Client: The target is a lipoyl-binding domain-containing protein from Bacillaceae, possibly just one domain of it: MMEYEVFPKRWGNGQIITSPVKGSVVCIRVETGGKVLEQELIVMIREERGNVKQILTGTNGIVDKVSVKVGDKVVRGDVLLFIKEVL

The starting binder is a nanobody: QVQLQESGGGLVQAGESLRLSCAASGGTSSIIAMGWFRQAPGKEREFVASITWSTGRTYAMDFVKGRFTISRDNSKNTLYLQMNSLKPEDTAVYYCAALGSDVPYYGGGYFGYWGQGTQVTVSS

A model of the two together, with the target as the first chain:
Amino acid sequence: MMEYEVFPKRWGNGQIITSPVKGSVVCIRVETGGKVLEQELIVMIREERGNVKQILTGTNGIVDKVSVKVGDKVVRGDVLLFIKEVL
Amino acid sequence: QVQLQESGGGLVQAGESLRLSCAASGGTSSIIAMGWFRQAPGKEREFVASITWSTGRTYAMDFVKGRFTISRDNSKNTLYLQMNSLKPEDTAVYYCAALGSDVPYYGGGYFGYWGQGTQVTVSS
């Protein structure tokens, strides 16, 4: 089962993307310095029950830092990556 | 619901240290992560560091790496920021913030609870 989440467009100067679920990082579609567009898929996380949560951006920006790698175990609230909003 | 109170700010000279504390109360079982943000005069609020409450895993911006250490005491529901080797550019109001499970999920990086802030002033 595939589910996705969209983060809000604005939450200050820079965007901190956290994991909404406990699971394993199975895909990272971005790299540091890369440009992202609103609603672009950036990370996928597989939950213990097999569901895959798709994490999308809520804004346009430049990836400032990627804090995880494929295979990492995460819980709710773990930081996945930082996006610097570009206007 | 969750209430946050910062303390420990003050006036210090460059090179000195300060330790900030943030006590959380009310609904604290819903806390997923806590963090520190800062806002200097005339600038936008910026993220400093955060900690995942359940695991203690920490994240910090590069501009403070090696100088600031975020930590927590689960038994007291208290967040700390140890600030060493302070520089005049660290002068700001420092805010404690919390990511709660009771805030609508679409704010995954959305810290929905905020303290009133504590002033840190670093003179040269």

Where do they meet?

Consultant: The binder's CDR2 lies against the target's Ser67, Val75, Asp78 and Val79, and CDR1 touches target Arg76. Its framework covers target Ile16 and Phe82, while CDR3 reaches target Glu5, Trp11 and Pro20. Numbering is sequential along each chain, without an antibody scheme. Every structure and every gain or loss discussed here is computed, not measured.

Client: Take valine in place of Tyr59, with isoleucine in place of both Tyr106 and Gly109. Tyr59 rests on the target's Ser67, Asp78 and Val79, hydrogen-bonding to the Val79 backbone. The other two graze the target around Phe7 and Trp11, respectively.

Consultant: This is a poorer predicted binder, so the start remains the working design. No reliable pose emerges. Valine lacks tyrosine's reach and hydroxyl, a plausible cost, though any of the edits could be responsible.

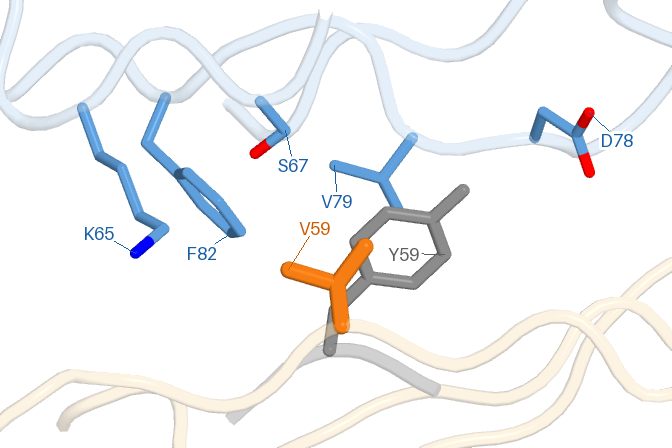
Valine in place of Tyr59 near target Asp78 and Val79, with the old side chain gray, the new one orange and target residues blue. These views use one predicted model apiece and draw its polar contacts as dashes; the discussion ignores those that don't recur across predictions.

Client: What about glycine in place of both Tyr105 and Tyr106? The first lies against target Glu5 and Pro20; the second brushes Val6, Phe7 and Pro8.

Consultant: The calculation favors the pair, which becomes the working design. Both glycines only skim target Glu5, but the backbone of binder Gly109 gains a hydrogen bond to target Thr18. Shedding the rings may let CDR3 settle more comfortably.

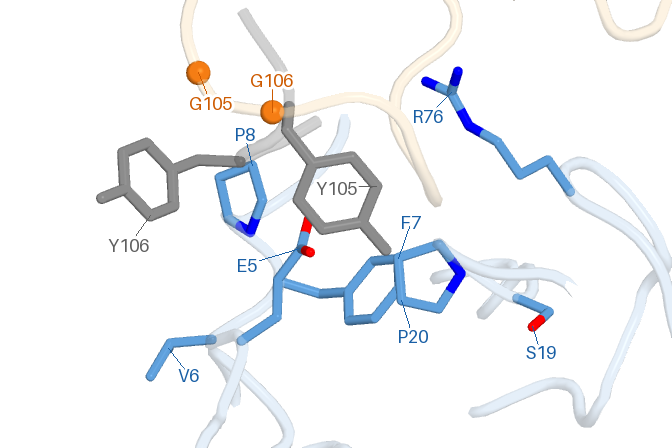
Glycine in place of Tyr105 and Tyr106, near target Glu5, Phe7 and Pro20.

Client: And glycine in place of Ser54, tyrosine in place of Gly107 and leucine in place of Gly109? Ser54 grazes target Val75, Gly107 grazes Arg76, and Gly109 makes that Thr18 bond.

Consultant: They are predicted to impair binding and are dropped. The binder's placement is uncertain; perhaps bulky side chains restrict a loop that relies on glycine's flexibility.

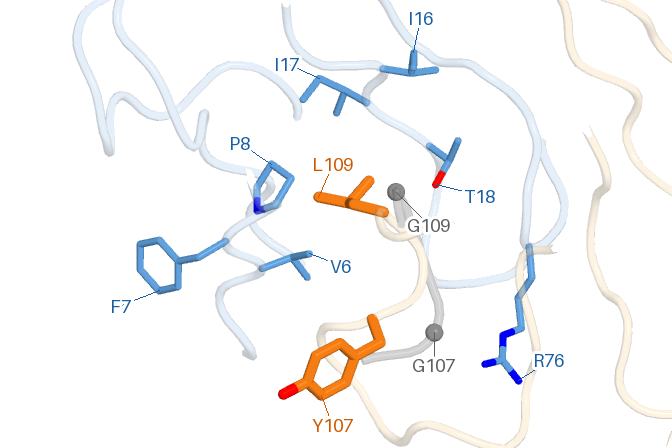
Leucine in place of Gly109 and tyrosine in place of Gly107, near target Thr18 and Arg76.

Client: Suppose we have alanine in place of Ser101, and asparagine in place of both Val103 and Pro104. Only Ser101 touches the target, lightly, at Arg76.

Consultant: That gives a better predicted binder, and all three edits enter the working design. The alanine still skims Arg76, and the asparagines find no lasting partner. Elsewhere, the backbones of binder Arg45 and Phe47 hydrogen-bond to target Gln15, and binder Leu99 settles against target Thr18, although Gly109 loses its bond there. The benefit seems indirect, possibly a change in loop shape.

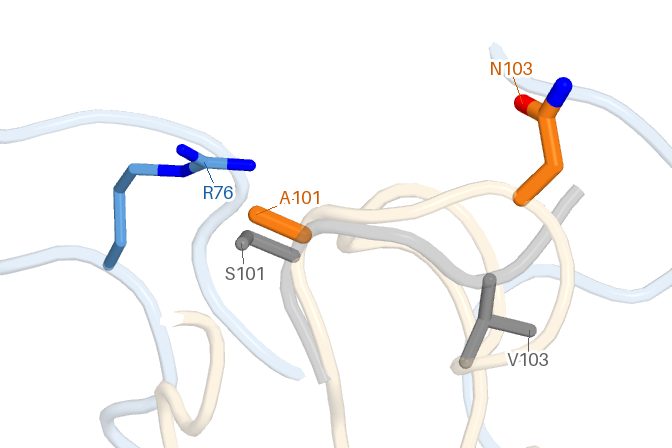
Alanine in place of Ser101 and asparagine in place of Val103, with target Arg76.

Client: How about glutamine in place of Arg57, tyrosine in place of Ala101 and lysine in place of Gly107? Arg57 leans on target Asp78, and the others brush Arg76.

Consultant: The calculation strongly disfavors these, so they are discarded. With no dependable pose, I can only suspect the charges: a positive group disappears beside acidic Asp78, and another appears near basic Arg76.

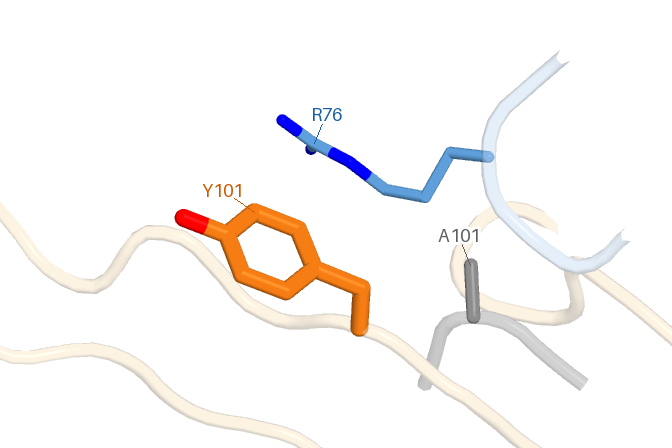
Tyrosine in place of Ala101, with target Arg76.

Client: Consider glutamate in place of Ile32 and glutamine in place of Ala33. Ile32 presses against target Arg76, while Ala33 just reaches Gly77.

Consultant: This is a much poorer predicted binder, and neither edit stays. The glutamate does form a salt bridge with Arg76, and the glutamine hydrogen-bonds to the Gly77 backbone. But the binder shifts and loses its bonds to target Gln15. Accommodating the longer side chains may cost more than their new contacts return.

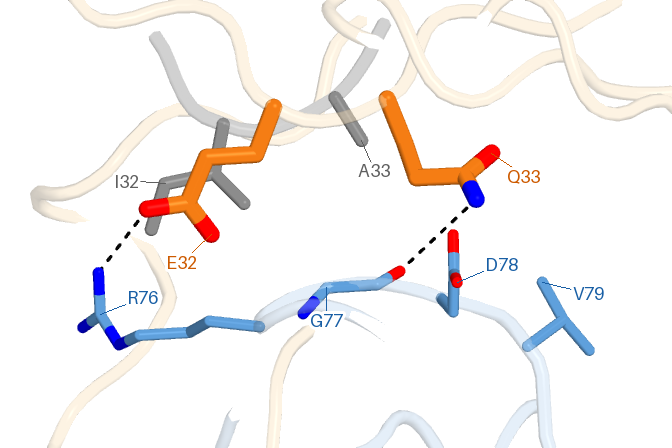
Glutamate in place of Ile32 and glutamine in place of Ala33, near target Arg76 and Gly77.

Client: What happens with proline in place of Tyr59, phenylalanine in place of Leu99 and lysine in place of Tyr110? Tyr59 now hydrogen-bonds to target Asp78 and rests on it and Val79. Leu99 sits against Thr18, and Tyr110 skims Arg10, Gly12 and Asn13.

Consultant: They are predicted to impair binding severely and are set aside. No trustworthy pose results. Proline removes the ring and hydroxyl and could distort the strand, but its share of the loss is unknown.

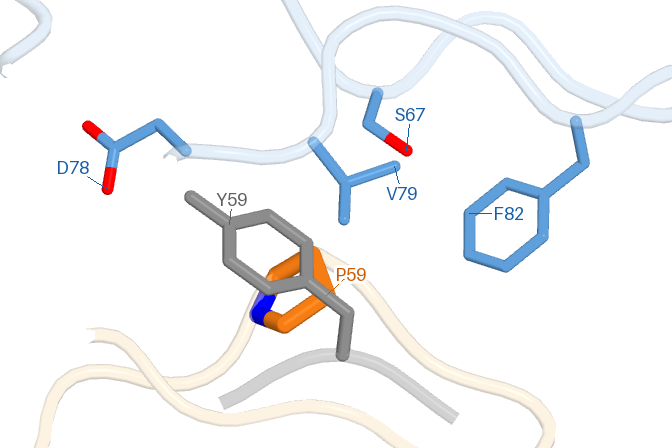
Proline in place of Tyr59, laid onto the earlier design's pose, near target Asp78 and Val79.

Client: And valine in place of Thr52, glutamine in place of Ala101 and lysine in place of Gly108? Thr52 hydrogen-bonds to target Asp78. The others graze Arg76, and Gly108 also Trp11.

Consultant: The set is heavily disfavored by the calculation and goes no further. The valine meets target Gly77, the glutamine holds no contact, and the lysine reaches target Gly58 as the binder moves, losing the Gln15 bonds. Valine resembles threonine in shape but offers Asp78 no hydroxyl, which may contribute.

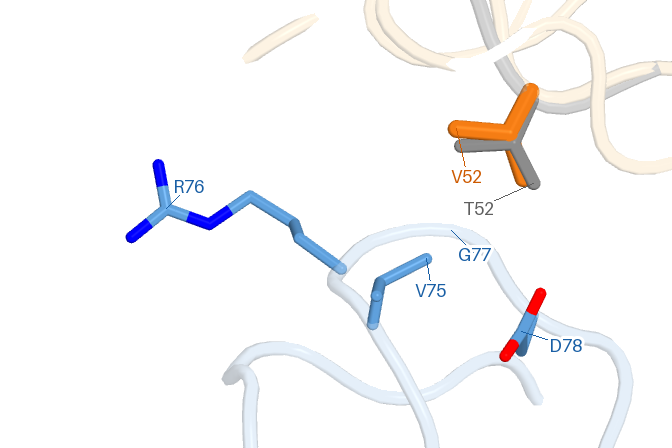
Valine in place of Thr52, with the old binder laid onto the new pose, near target Gly77 and Asp78.

Client: What of aspartate in place of Gly106 alone? That glycine has no steady partner on the target.

Consultant: It is predicted to impair binding, so glycine stays. The aspartate finds no partner either, yet the pose changes: binder Trp114 meets target Trp11, and the Gln15 bonds disappear. Local contacts don't explain this; the loop may need glycine's freedom.

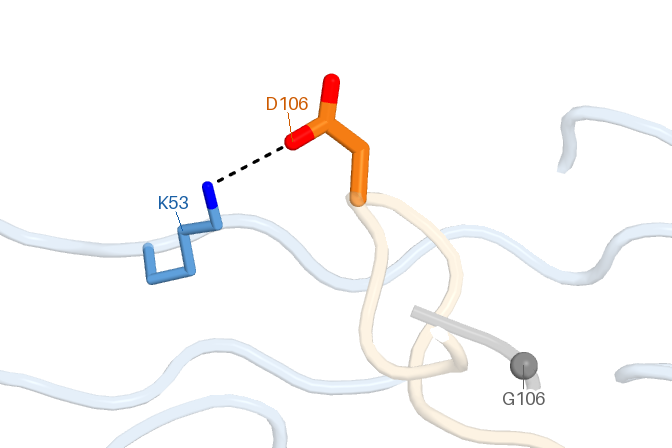
Aspartate in place of Gly106, with the old binder laid onto the new pose, and target Lys53.

Client: Take leucine in place of Tyr59, the residue that lies on target Asp78 and Val79 and hydrogen-bonds to Asp78.

Consultant: The result is a far poorer predicted binder, and tyrosine is retained. Leucine touches target Ser67, Val79 and Phe82, but the Asp78 bond is gone, and the displaced binder loses Gln15 too. This edit stands alone, so it suggests that hydrophobic contact cannot replace what tyrosine supplies.

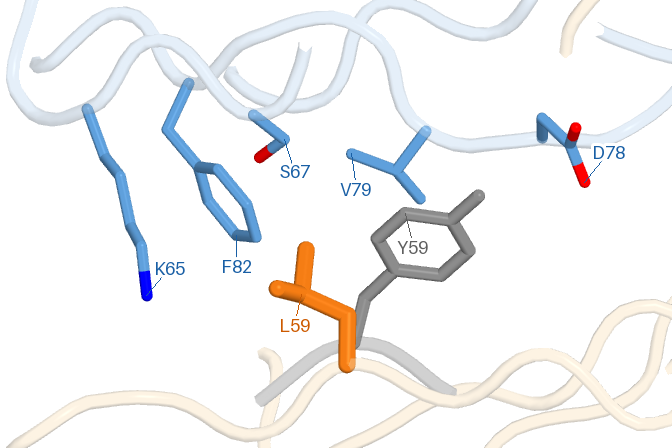
Leucine in place of Tyr59, near target Ser67, Asp78, Val79 and Phe82.

Client: How does leucine in place of Arg57 fare, with alanine in place of Leu99? They rest on target Asp78 and Thr18, respectively.

Consultant: The calculation strongly disfavors the pair, and we keep neither. The pose is unresolved. Losing the positive charge beside Asp78, the packing on Thr18, or both could account for it.

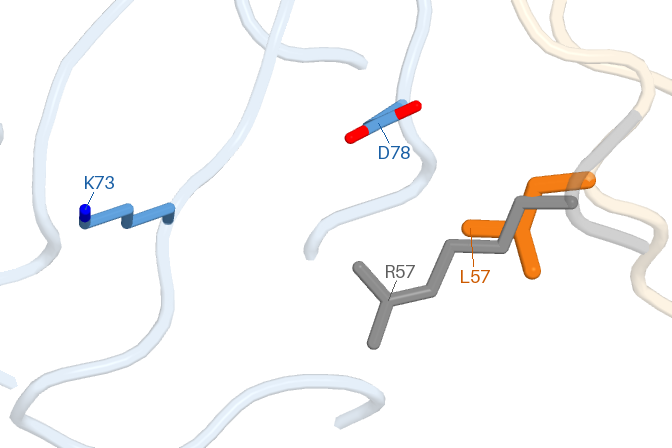
Leucine in place of Arg57, near target Lys73 and Asp78.

Client: Then asparagine in place of Ser54, histidine in place of Gly109 and glycine in place of Tyr110? Ser54 brushes target Val75, Gly109 now shares a backbone hydrogen bond with Gly12, and Tyr110 skims Arg10, Gly12 and Asn13.

Consultant: This is a poorer predicted binder, leaving the working design unchanged. The asparagine has no stable contact, the histidine grazes target Glu5 through Pro8, Ile16 and Thr18, and the glycine brushes Trp11. The binder shifts and loses its Gln15 bonds. Scattered light contacts probably cannot make up for backbone hydrogen bonds.

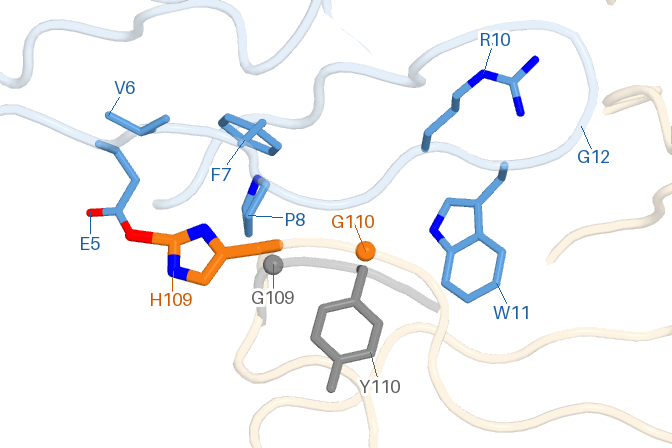
Histidine in place of Gly109 and glycine in place of Tyr110, near target Phe7, Trp11 and Gly12.

Client: What about glycine in place of Ile32, which presses against target Arg76?

Consultant: This edit is predicted to improve binding and joins the working design. Glycine only brushes Arg76 and Gly77, but the binder repositions. Its Ser30 backbone hydrogen-bonds to Arg76, and its Ala33 nestles against Gly77. Binder Arg45 trades its Gln15 bond for contact with target Trp11, and binder Glu44 leaves the like-charged target Glu85. Removing the side chain probably lets CDR1 approach more closely, consistent with the earlier loss when glutamate and glutamine occupy this loop.

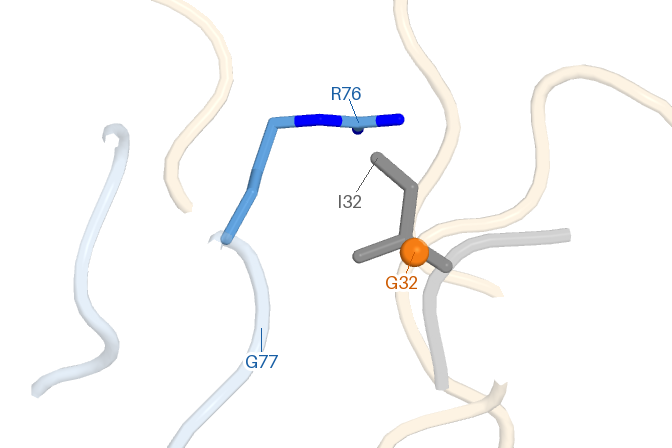
Glycine in place of Ile32, near target Arg76 and Gly77.

Client: Consider tyrosine in place of Ser54, methionine in place of Gly107 and arginine in place of Tyr110. Ser54 grazes target Val75, Gly107 grazes Tyr4, and Tyr110 now lies against Phe7, Pro8 and Asn13.

Consultant: They make a much poorer predicted binder and are left behind. No convincing pose is found. Lost aromatic packing or added bulk may be responsible.

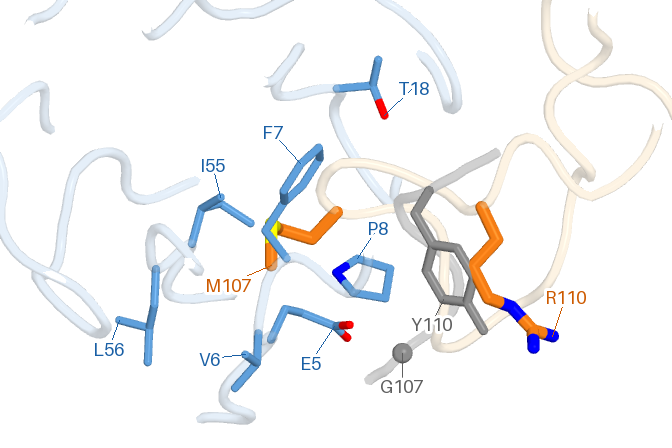
Arginine in place of Tyr110 and methionine in place of Gly107, near target Phe7 and Pro8.

Client: And phenylalanine in place of Tyr59, with leucine in place of Gly106? Tyr59 still holds target Asp78 and Val79, while Gly106 skims Tyr4.

Consultant: A large loss of binding is predicted, so both are rejected. Phenylalanine contacts target Lys65, Ser67 and Val79 without bonding to Asp78, and leucine grazes Val6. The binder slides, breaking its Phe47 bond to Gln15. The missing hydroxyl fits every replacement of Tyr59 so far, though the leucine could also matter.

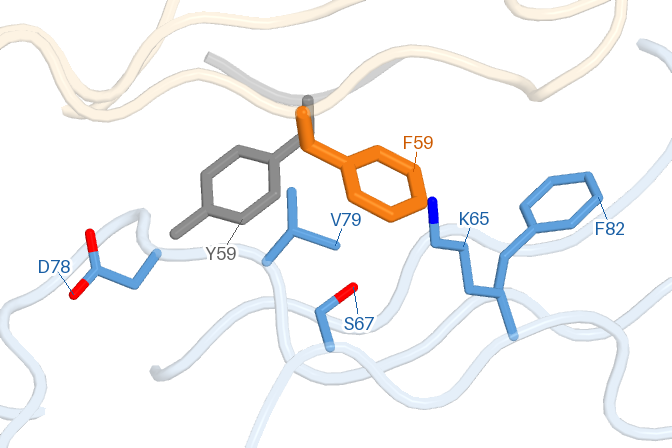
Phenylalanine in place of Tyr59, near target Lys65, Ser67, Asp78 and Val79.

Client: What about phenylalanine in place of Gly100, whose backbone hydrogen-bonds to target Arg76?

Consultant: It is strongly disfavored by the calculation, and glycine remains. The ring finds no steady contact. Binder Ala101 comes against Arg76, but the bonds from both Gly100 and Ser30 are lost. A large side chain here likely disturbs the backbone arrangement around that arginine.

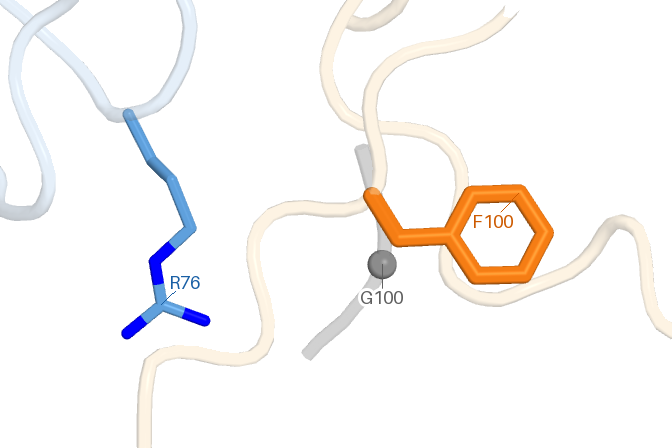
Phenylalanine in place of Gly100, with target Arg76.

Client: Suppose we have asparagine in place of Ser50, serine in place of Gly106 and leucine in place of Phe111. Ser50 brushes target Val79 and Gly106 brushes Tyr4. Phe111 covers Ile16, and its backbone hydrogen-bonds to Asn13.

Consultant: The combination is predicted to impair binding greatly and is not adopted. Its pose is too uncertain to interpret. Leucine may cover Ile16 less well, but no edit can be singled out.

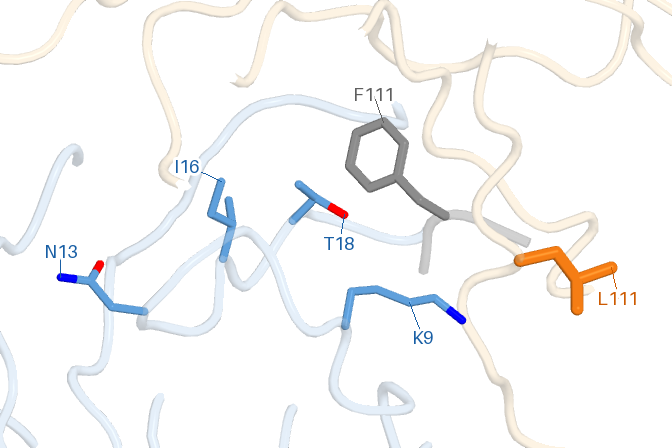
Leucine in place of Phe111, near target Asn13 and Ile16.

Client: And glutamine in place of Leu99, with leucine in place of Tyr110? Leu99 rests on target Thr18, and Tyr110 on Phe7, Pro8 and Asn13.

Consultant: The calculation disfavors them, so the working design stands. Glutamine hydrogen-bonds to target Thr18 and the Gly77 backbone, while leucine meets Val6. Further hydrogen bonds appear elsewhere, but binder Gly100 loses its bond to Arg76. The gains apparently fail to offset that loss and the tyrosine's packing.

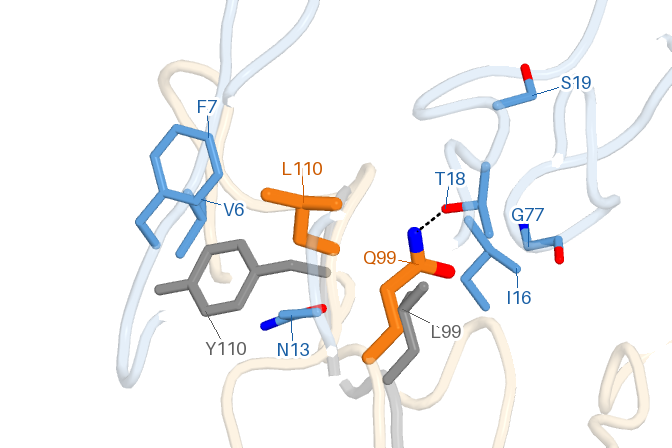
Leucine in place of Tyr110 and glutamine in place of Leu99, near target Val6, Thr18 and Gly77.

Client: Which design comes out best overall?

Consultant: The one with glycine in place of Ile32, Tyr105 and Tyr106, alanine in place of Ser101, and asparagine in place of Val103 and Pro104. It is a far better predicted binder than the start, with moderate confidence in its modelled interface.

Its sequence is: QVQLQESGGGLVQAGESLRLSCAASGGTSSIGAMGWFRQAPGKEREFVASITWSTGRTYAMDFVKGRFTISRDNSKNTLYLQMNSLKPEDTAVYYCAALGADNNGGGGGYFGYWGQGTQVTVSS

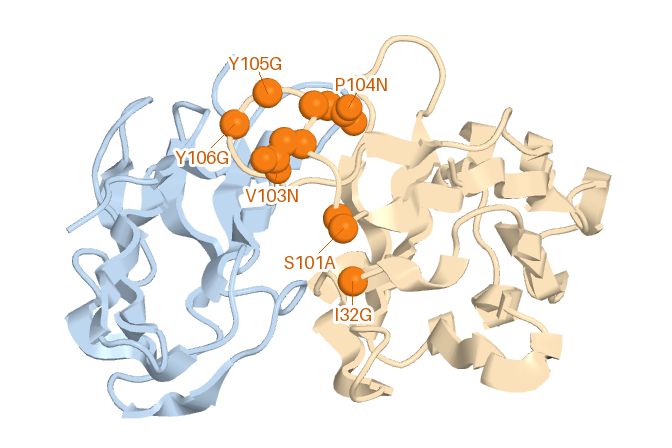
The whole final complex, with the target pale blue, the binder pale orange and side chains that differ from the start as orange spheres.

Client: So what does this target want from a binder?

Consultant: The predictions favor polar partners for target Asp78: hydroxyls from binder Thr52 and Tyr59, and a salt bridge from Arg57. Tyr59 has the clearest support, since the others change only alongside further edits.

Around target Arg76 and Gly77, they favor small residues: binder Gly32, Ala33 and Gly100, with the Ser30 and Gly100 backbones bonding to the arginine. Binder Gly106 seems to suit a flexible CDR3, and the backbones of Phe47, Gly109 and Phe111 bond to target Gln15, Thr18 and Asn13, respectively.

The preferred design also supplies hydrophobic cover: binder Phe47, Met61 and Phe111 over target Ile16 and Phe82, Leu99 on Thr18, Tyr110 on Phe7 and Pro8, and Trp114 on Trp11. These are not tested individually.

The predictions argue against stripping Asp78 of its partners, adding bulk near Arg76, filling CDR3's glycines with large or charged side chains, and trusting a new salt bridge or hydrogen bond that comes at the expense of existing backbone contacts.